Nanobody variants against an ABM domain-containing protein

The target is an ABM domain-containing protein from Alteromonadales.

Target sequence: MIEFSVLLYAKEGRSEALAEALLPLVKESQKEDGAIMYDLHASETELFIITEKWLNQEALDKHEATPHFLSFQAAAEKLVDKVVRLPKVVL

Starting nanobody, numbered sequentially along the chain: EVQLVESGGGVVQPGGSLRLSCAASGFTFSNFDMYWYRQAAGIERELIASINVSGLKGYVDSVKGRFTISRDNSENTMYLQMNSLRAEDTGLYYCARRRELEDPEVQIFGDAGYYWGQGTLVTVSS

Computed backbone of the complex, before any changes:
Amino acid sequence: MIEFSVLLYAKEGRSEALAEALLPLVKESQKEDGAIMYDLHASETELFIITEKWLNQEALDKHEATPHFLSFQAAAEKLVDKVVRLPKVVL
Amino acid sequence: EVQLVESGGGVVQPGGSLRLSCAASGFTFSNFDMYWYRQAAGIERELIASINVSGLKGYVDSVKGRFTISRDNSENTMYLQMNSLRAEDTGLYYCARRRELEDPEVQIFGDAGYYWGQGTLVTVSS
């Protein structure tokens, strides 16, 4: 199991556009084989969080090669300031 | 110094083929994911293909089935085989590598987040 959260910081003034771009990414990612969890959380600011759980590294690698992932990455060039990936703490 | 140099662009008729190359230097090529972007006149660069360190390939829908990305780590070179070219494929083609940040969990997006080549021009016209 691979679990992490992704913090996405929208560029100034681009939060609404980022939210729109994230919807198809999330919808298609939730349909992928090996996607156990792929949930979007929004704030009232520029911050968005995706919580992710993947069956294994192969599932995650395939996710990052999908058209919906790559289309979002292309859109993110104009919409996202930075992304921070936070691994899940195993207790 | 990280350098990326694209080549192989040219003028081709619709339905034709071209093979682009990206010669990389100044870093350990095999340790990095690599990307092809393209830019049509008057619009921003768009990602079209990716290849990770293990050779797994990804494509956007507009090129899937027509373009093949590949890498030769022994020659520090990435390739893009473009088949069944269409007028909408006309543009400047760039290879890209993500910039290393002090914190590897952080990724910066936009032109500043990558190393870019100068591009190679592909023109699809009759």

All structures and outcomes here are computed predictions, and none has been checked by experiment.

The first mutant combines F109Y and G110Y in the binder's CDR3, and predicted binding is weaker than for the starting design. Originally, F109 rests against target A76, E77, V80 and V83, while the backbone of G110 hydrogen bonds to target E77. The mutant cannot be placed reliably on the target. A hydroxyl in a largely nonpolar patch or a ring in place of glycine could each be responsible, and neither swap is kept.

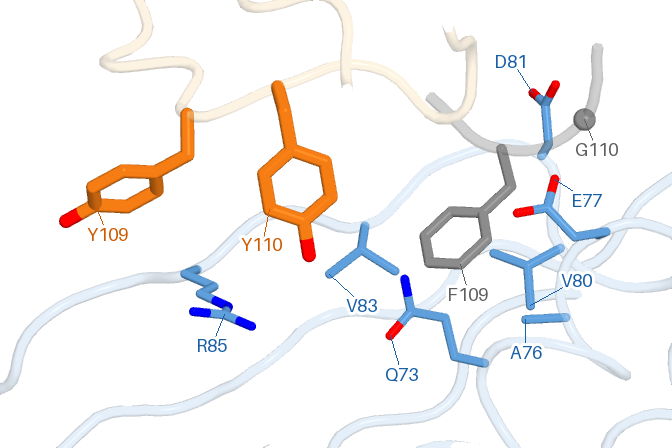
F109Y and G110Y are laid onto the earlier design's pose near target Q73, A76, E77, V80 and V83, with old side chains gray, new ones orange and target residues blue. The close-ups each come from a single predicted structure, whose polar contacts are dashed; the text follows the consensus of the predictions, so the two can differ.

D111Y, also in CDR3, is predicted to be harmless. Neither aspartate nor tyrosine makes a lasting contact with the target, which may be why the change in size and charge matters so little. The starting design remains the best so far.

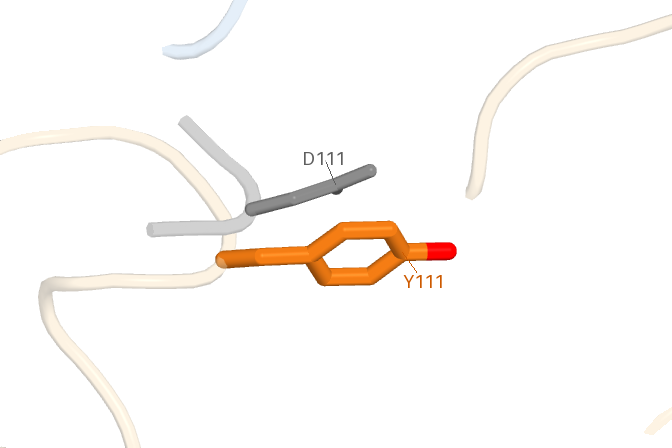
D111Y is shown with no target residue close enough to draw.

The CDR3 swap F109M has a positive predicted effect. Methionine keeps the phenylalanine's contacts with target A76, E77, V80 and V83, where a helix gives way to a strand. It also touches target D81 and forms a backbone-to-backbone hydrogen bond with it. A flexible nonpolar chain may fill this site while letting the backbones approach more closely than a rigid ring does. This mutant becomes the best design so far.

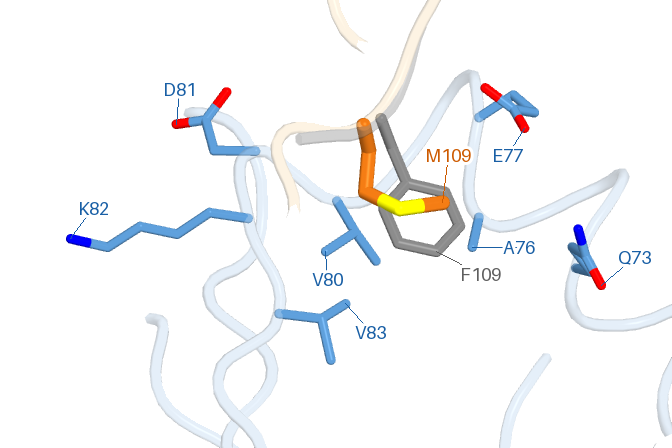
F109M is shown among target A76, E77, V80, D81 and V83.

With K57R in CDR2, predicted binding is essentially unchanged. Lysine only grazes target A65, and arginine does the same. One long, positive side chain replaces another at the edge of the interface, and the swap is not adopted.

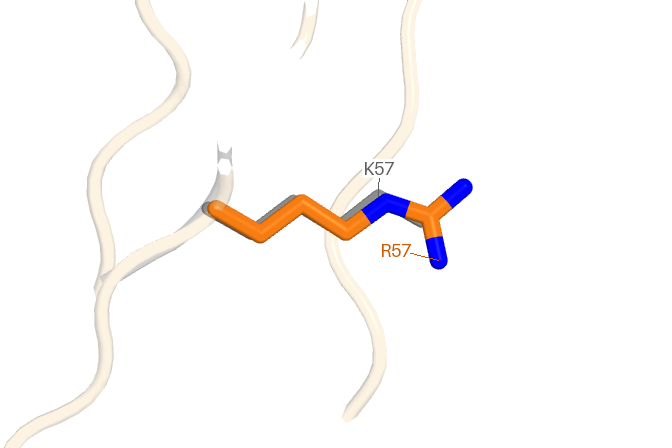
K57R appears without target residues, none being near enough to draw.

M109L in CDR3 is predicted to be harmful. Methionine lies against target A76, E77, V80, D81 and V83, whereas the leucine mutant has no dependable bound arrangement. Both residues are nonpolar and similar in size, so shape is the likelier cause: branched leucine may not fit where the unbranched chain does. M109 stays.

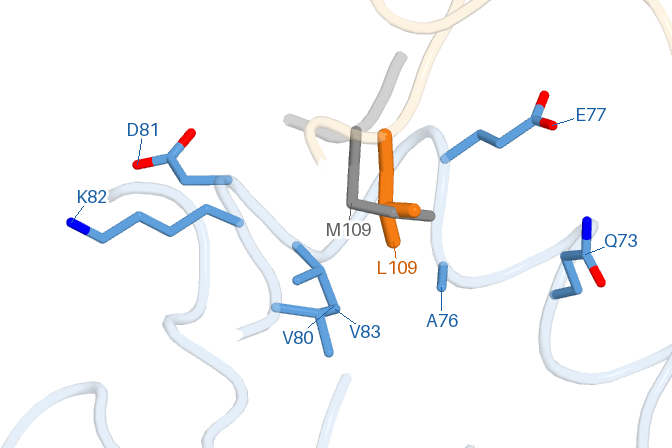
M109L is shown with target A76, E77, V80, D81 and V83.

The next mutant pairs S50M in CDR2 with G110A in CDR3, and predicted binding is much weaker. Beforehand, S50 lightly brushes target E64 and L70, and the G110 backbone bonds to target E77. Afterward, the binder's position is uncertain. Both swaps add bulk where room may be scarce, but their effects cannot be separated, and both are dropped.

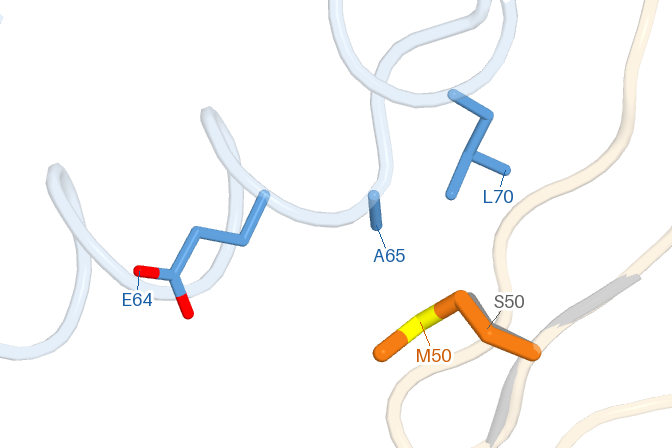
S50M is laid onto the earlier design's pose beside target E64, A65 and L70.

G110L, made alone in CDR3, has a strongly negative predicted effect. No reliable complex emerges to show what becomes of the backbone bond to target E77. Glycine allows close approach and backbone angles that other residues disfavor, and either property could matter here. G110 is retained.

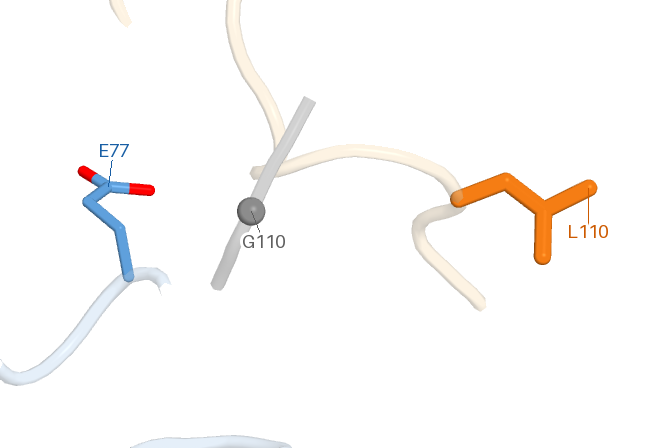
G110L is overlaid on the earlier design's pose next to target E77.

The CDR3 swap V106Y is predicted to be very harmful. Valine sits against target V84, between binder E105 and Q107, whose backbones hydrogen bond to the target strand at R85 and V83. The tyrosine mutant cannot be positioned with confidence. Compact, beta-branched valine suits such strand pairing, and a large ring may disturb it. The design keeps V106.

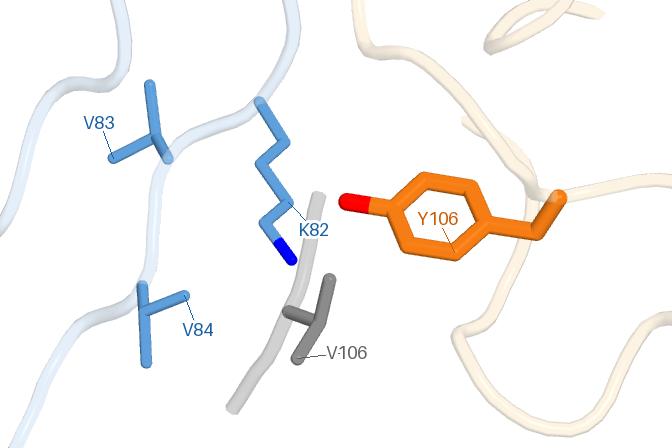
V106Y is laid onto the earlier design's pose alongside target K82, V83 and V84.

Predicted binding is much weaker with G58F in CDR2. Glycine makes only glancing contact with target A65 and L70, and the mutant yields no trustworthy placement. Light contact need not mean spare room, since the backbone may pass too near the target helix to admit a ring. The swap is discarded.

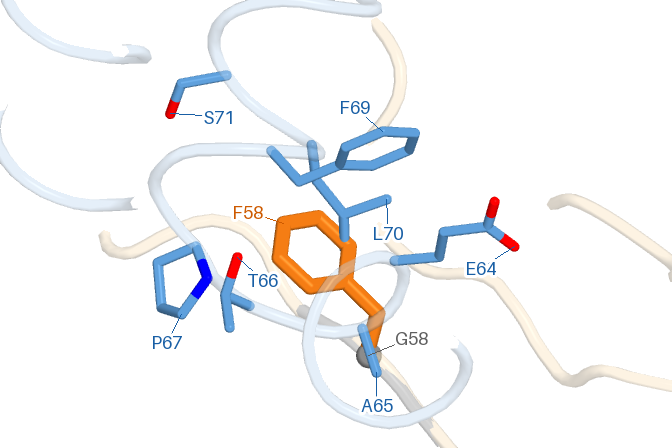
G58F is overlaid on the earlier design's pose near target E64, A65, P67 and L70.

For M109T in CDR3, the predicted effect is negative. Methionine's contacts, from target A76 to V83, give way to an uncertain binding arrangement. Threonine is short, branched and polar, so it probably cannot span the same largely nonpolar patch. The best design so far still carries only F109M.

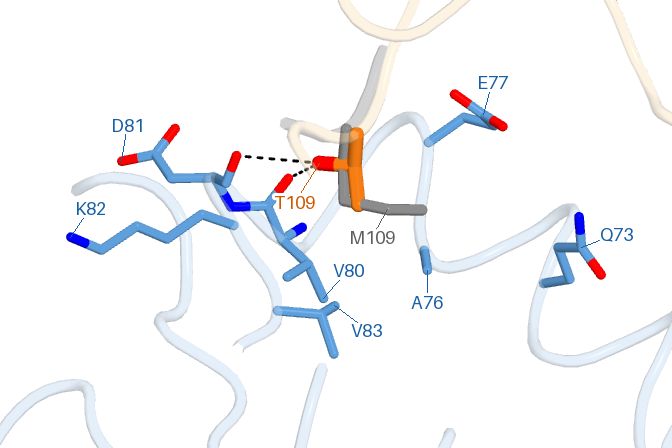
M109T is shown with target A76, E77, V80, D81 and V83.

L56D in CDR2 is predicted to be harmful. Leucine leans on target D61, K62 and A65, while the aspartate mutant has no well-defined position. The swap removes nonpolar surface and may bring a negative charge close to target D61, costs that the neighboring target K62 apparently does not offset. L56 stays.

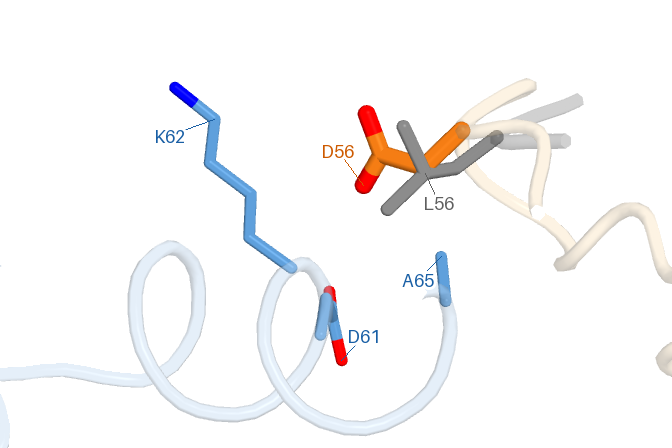
L56D is shown beside target D61, K62 and A65.

Combining Y35L in CDR1 with E105N in CDR3 makes predicted binding much stronger. Binder position 35 only skims target Q73 with either residue. N105 preserves the glutamate's backbone-to-backbone hydrogen bond with target R85 and now also nestles against that residue. Glutamate might seem the natural partner for arginine, but it shows no salt bridge here, and the shorter, neutral amide may fit more snugly. This mutant alone cannot apportion the gain, and both swaps are carried forward.

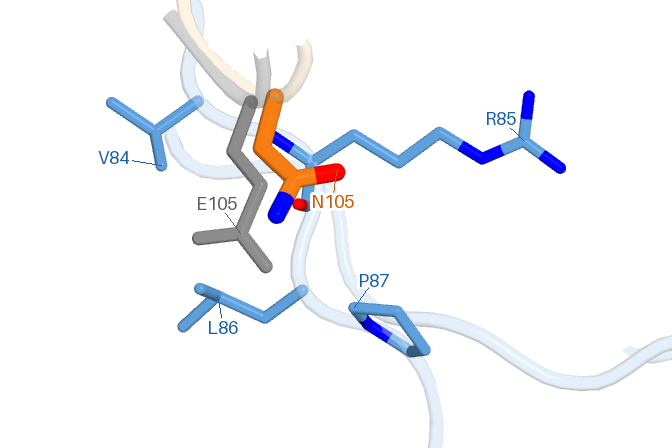
E105N is shown with target V84, R85, L86 and P87.

The predicted effect of L56F in CDR2 is strongly negative. Phenylalanine still touches target D61 and K62 but loses target A65. Binder N52 and S54 gain hydrogen bonds to target D61, yet binder D33 comes near the like-charged target E64, and binder Y114 no longer lies against target E77. The ring seems to shift the binder at a cost that the new bonds do not repay, so leucine remains.

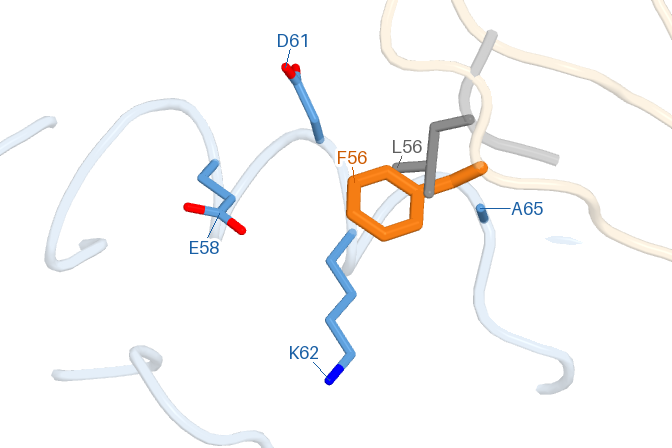
L56F is shown near target E58, D61, K62 and A65.

N52L, also in CDR2, weakens predicted binding. Leucine makes fuller contact with target D61 than asparagine does, but binder L56 loses its contact with target A65. Pressing a nonpolar group against an acidic residue may be a poor exchange for that loss. N52 is kept.

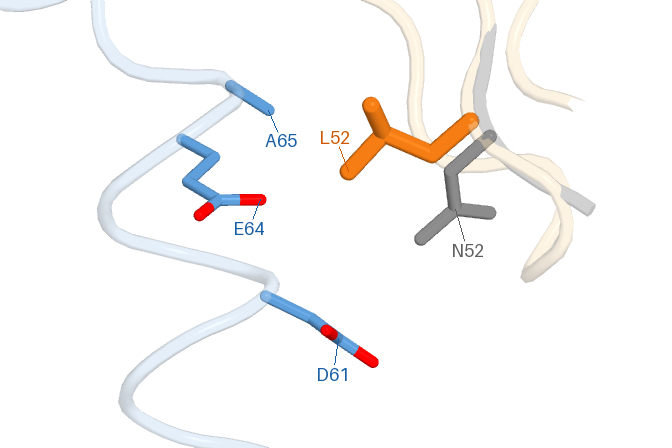
N52L is shown with target D61, E64 and A65.

L35Y restores the original CDR1 residue and is predicted to be harmless. Either side chain just grazes target Q73, and although binder M109 and Y114 lose their packing against target E77, the outcome hardly moves. This points to E105N as the main source of the earlier paired gain. The best design so far keeps L35.

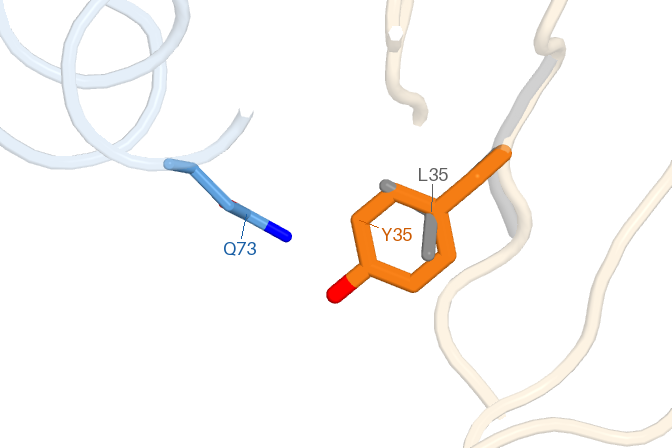
L35Y is shown beside target Q73.

K57G in CDR2 is predicted to be helpful. Glycine, like lysine, scarcely reaches target A65. Elsewhere, binder Y37 loses its packing against target E77, and binder L47 its contact with target Q73, so the contacts do not explain the gain. Glycine may let the loop adopt a more comfortable shape. The swap joins the best design so far.

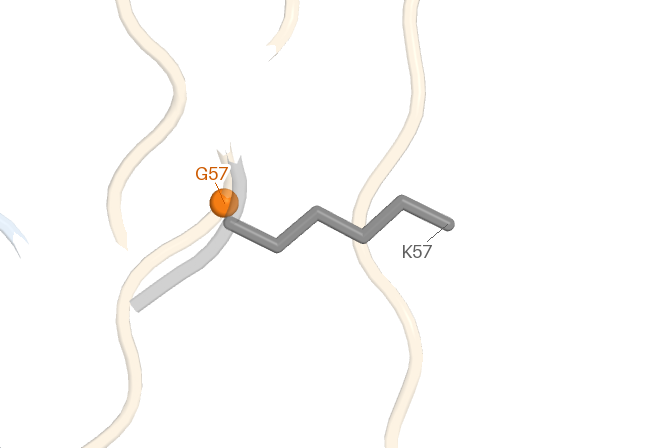
K57G is shown with no target residue near enough to include.

With G57Y at the same CDR2 position, predicted binding is much weaker. Tyrosine also makes only marginal contact with target A65. Binder L47 regains target Q73, but binder L56 parts from target A65, and the binder's own framework residue D61 loses its contact with target P67. The ring may reshape the loop and alter how the binder sits on the helices. G57 stays.

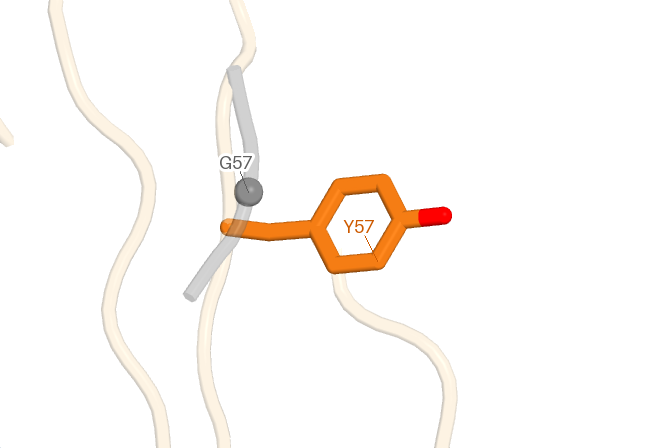
G57Y appears with no target residue close enough to draw.

G58M in CDR2 is predicted to be very harmful. Where glycine lightly touches target A65 and L70, methionine leaves the complex without a reliable arrangement. A flexible chain thus fares as poorly as the earlier ring, suggesting either too little space or a backbone shape that needs glycine. The swap is not kept.

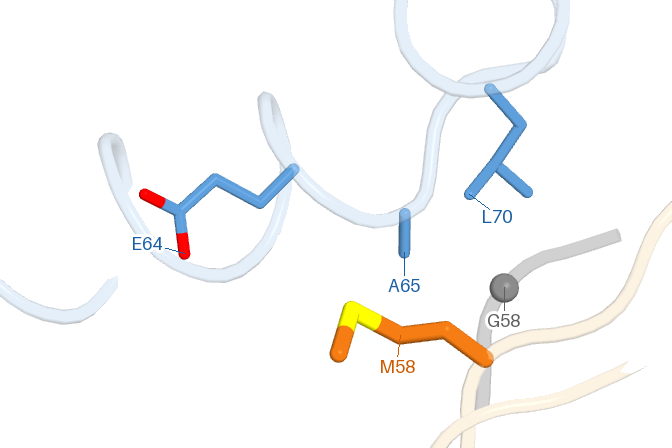
G58M is laid onto the earlier design's pose near target E64, A65 and L70.

The best design overall carries Y35L, K57G, E105N and F109M. Its predicted binding is much stronger than that of the starting nanobody, and its interface is modelled with confidence.

Final sequence: EVQLVESGGGVVQPGGSLRLSCAASGFTFSNFDMLWYRQAAGIERELIASINVSGLGGYVDSVKGRFTISRDNSENTMYLQMNSLRAEDTGLYYCARRRELEDPNVQIMGDAGYYWGQGTLVTVSS

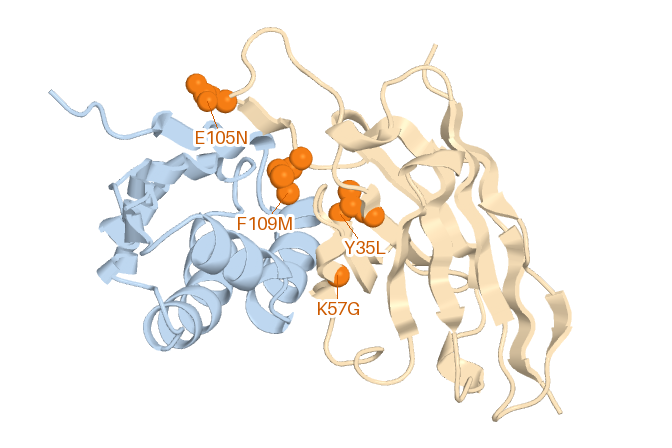
The whole final complex is shown with the target pale blue, the binder pale orange and the side chains that differ from the start as orange spheres.

Against this target, the predictions favor a CDR3 that pairs backbone to backbone with the target strand, joining binder N105, Q107 and M109 to target R85, V83 and D81, respectively. Along this binder segment, asparagine appears preferable to glutamate at 105, and compact valine suits 106 much better than tyrosine. Position 109 favors the flexible, unbranched, nonpolar methionine over phenylalanine, leucine or threonine. Glycine is favored at 110, where its backbone joins binder Y37 and Y114 in hydrogen bonding to target E77.

On the target's helices, the predictions favor binder L56 against target D61, K62 and A65, followed by glycines at binder 57 and 58, with asparagine preferred to leucine at 52. The binder's framework also takes part, with E44 on target K78, L47 and V60 on target L70, and D61 on target P67, although no swap tests these positions. Binder positions 35 and 111 tolerate the alternatives tried. The changes to avoid are large side chains at binder 58, 106 and 110, aromatic rings at 56 and 57, and a negative charge at 56. Overall, the predictions favor close backbone approach and well-fitted side chains over added bulk.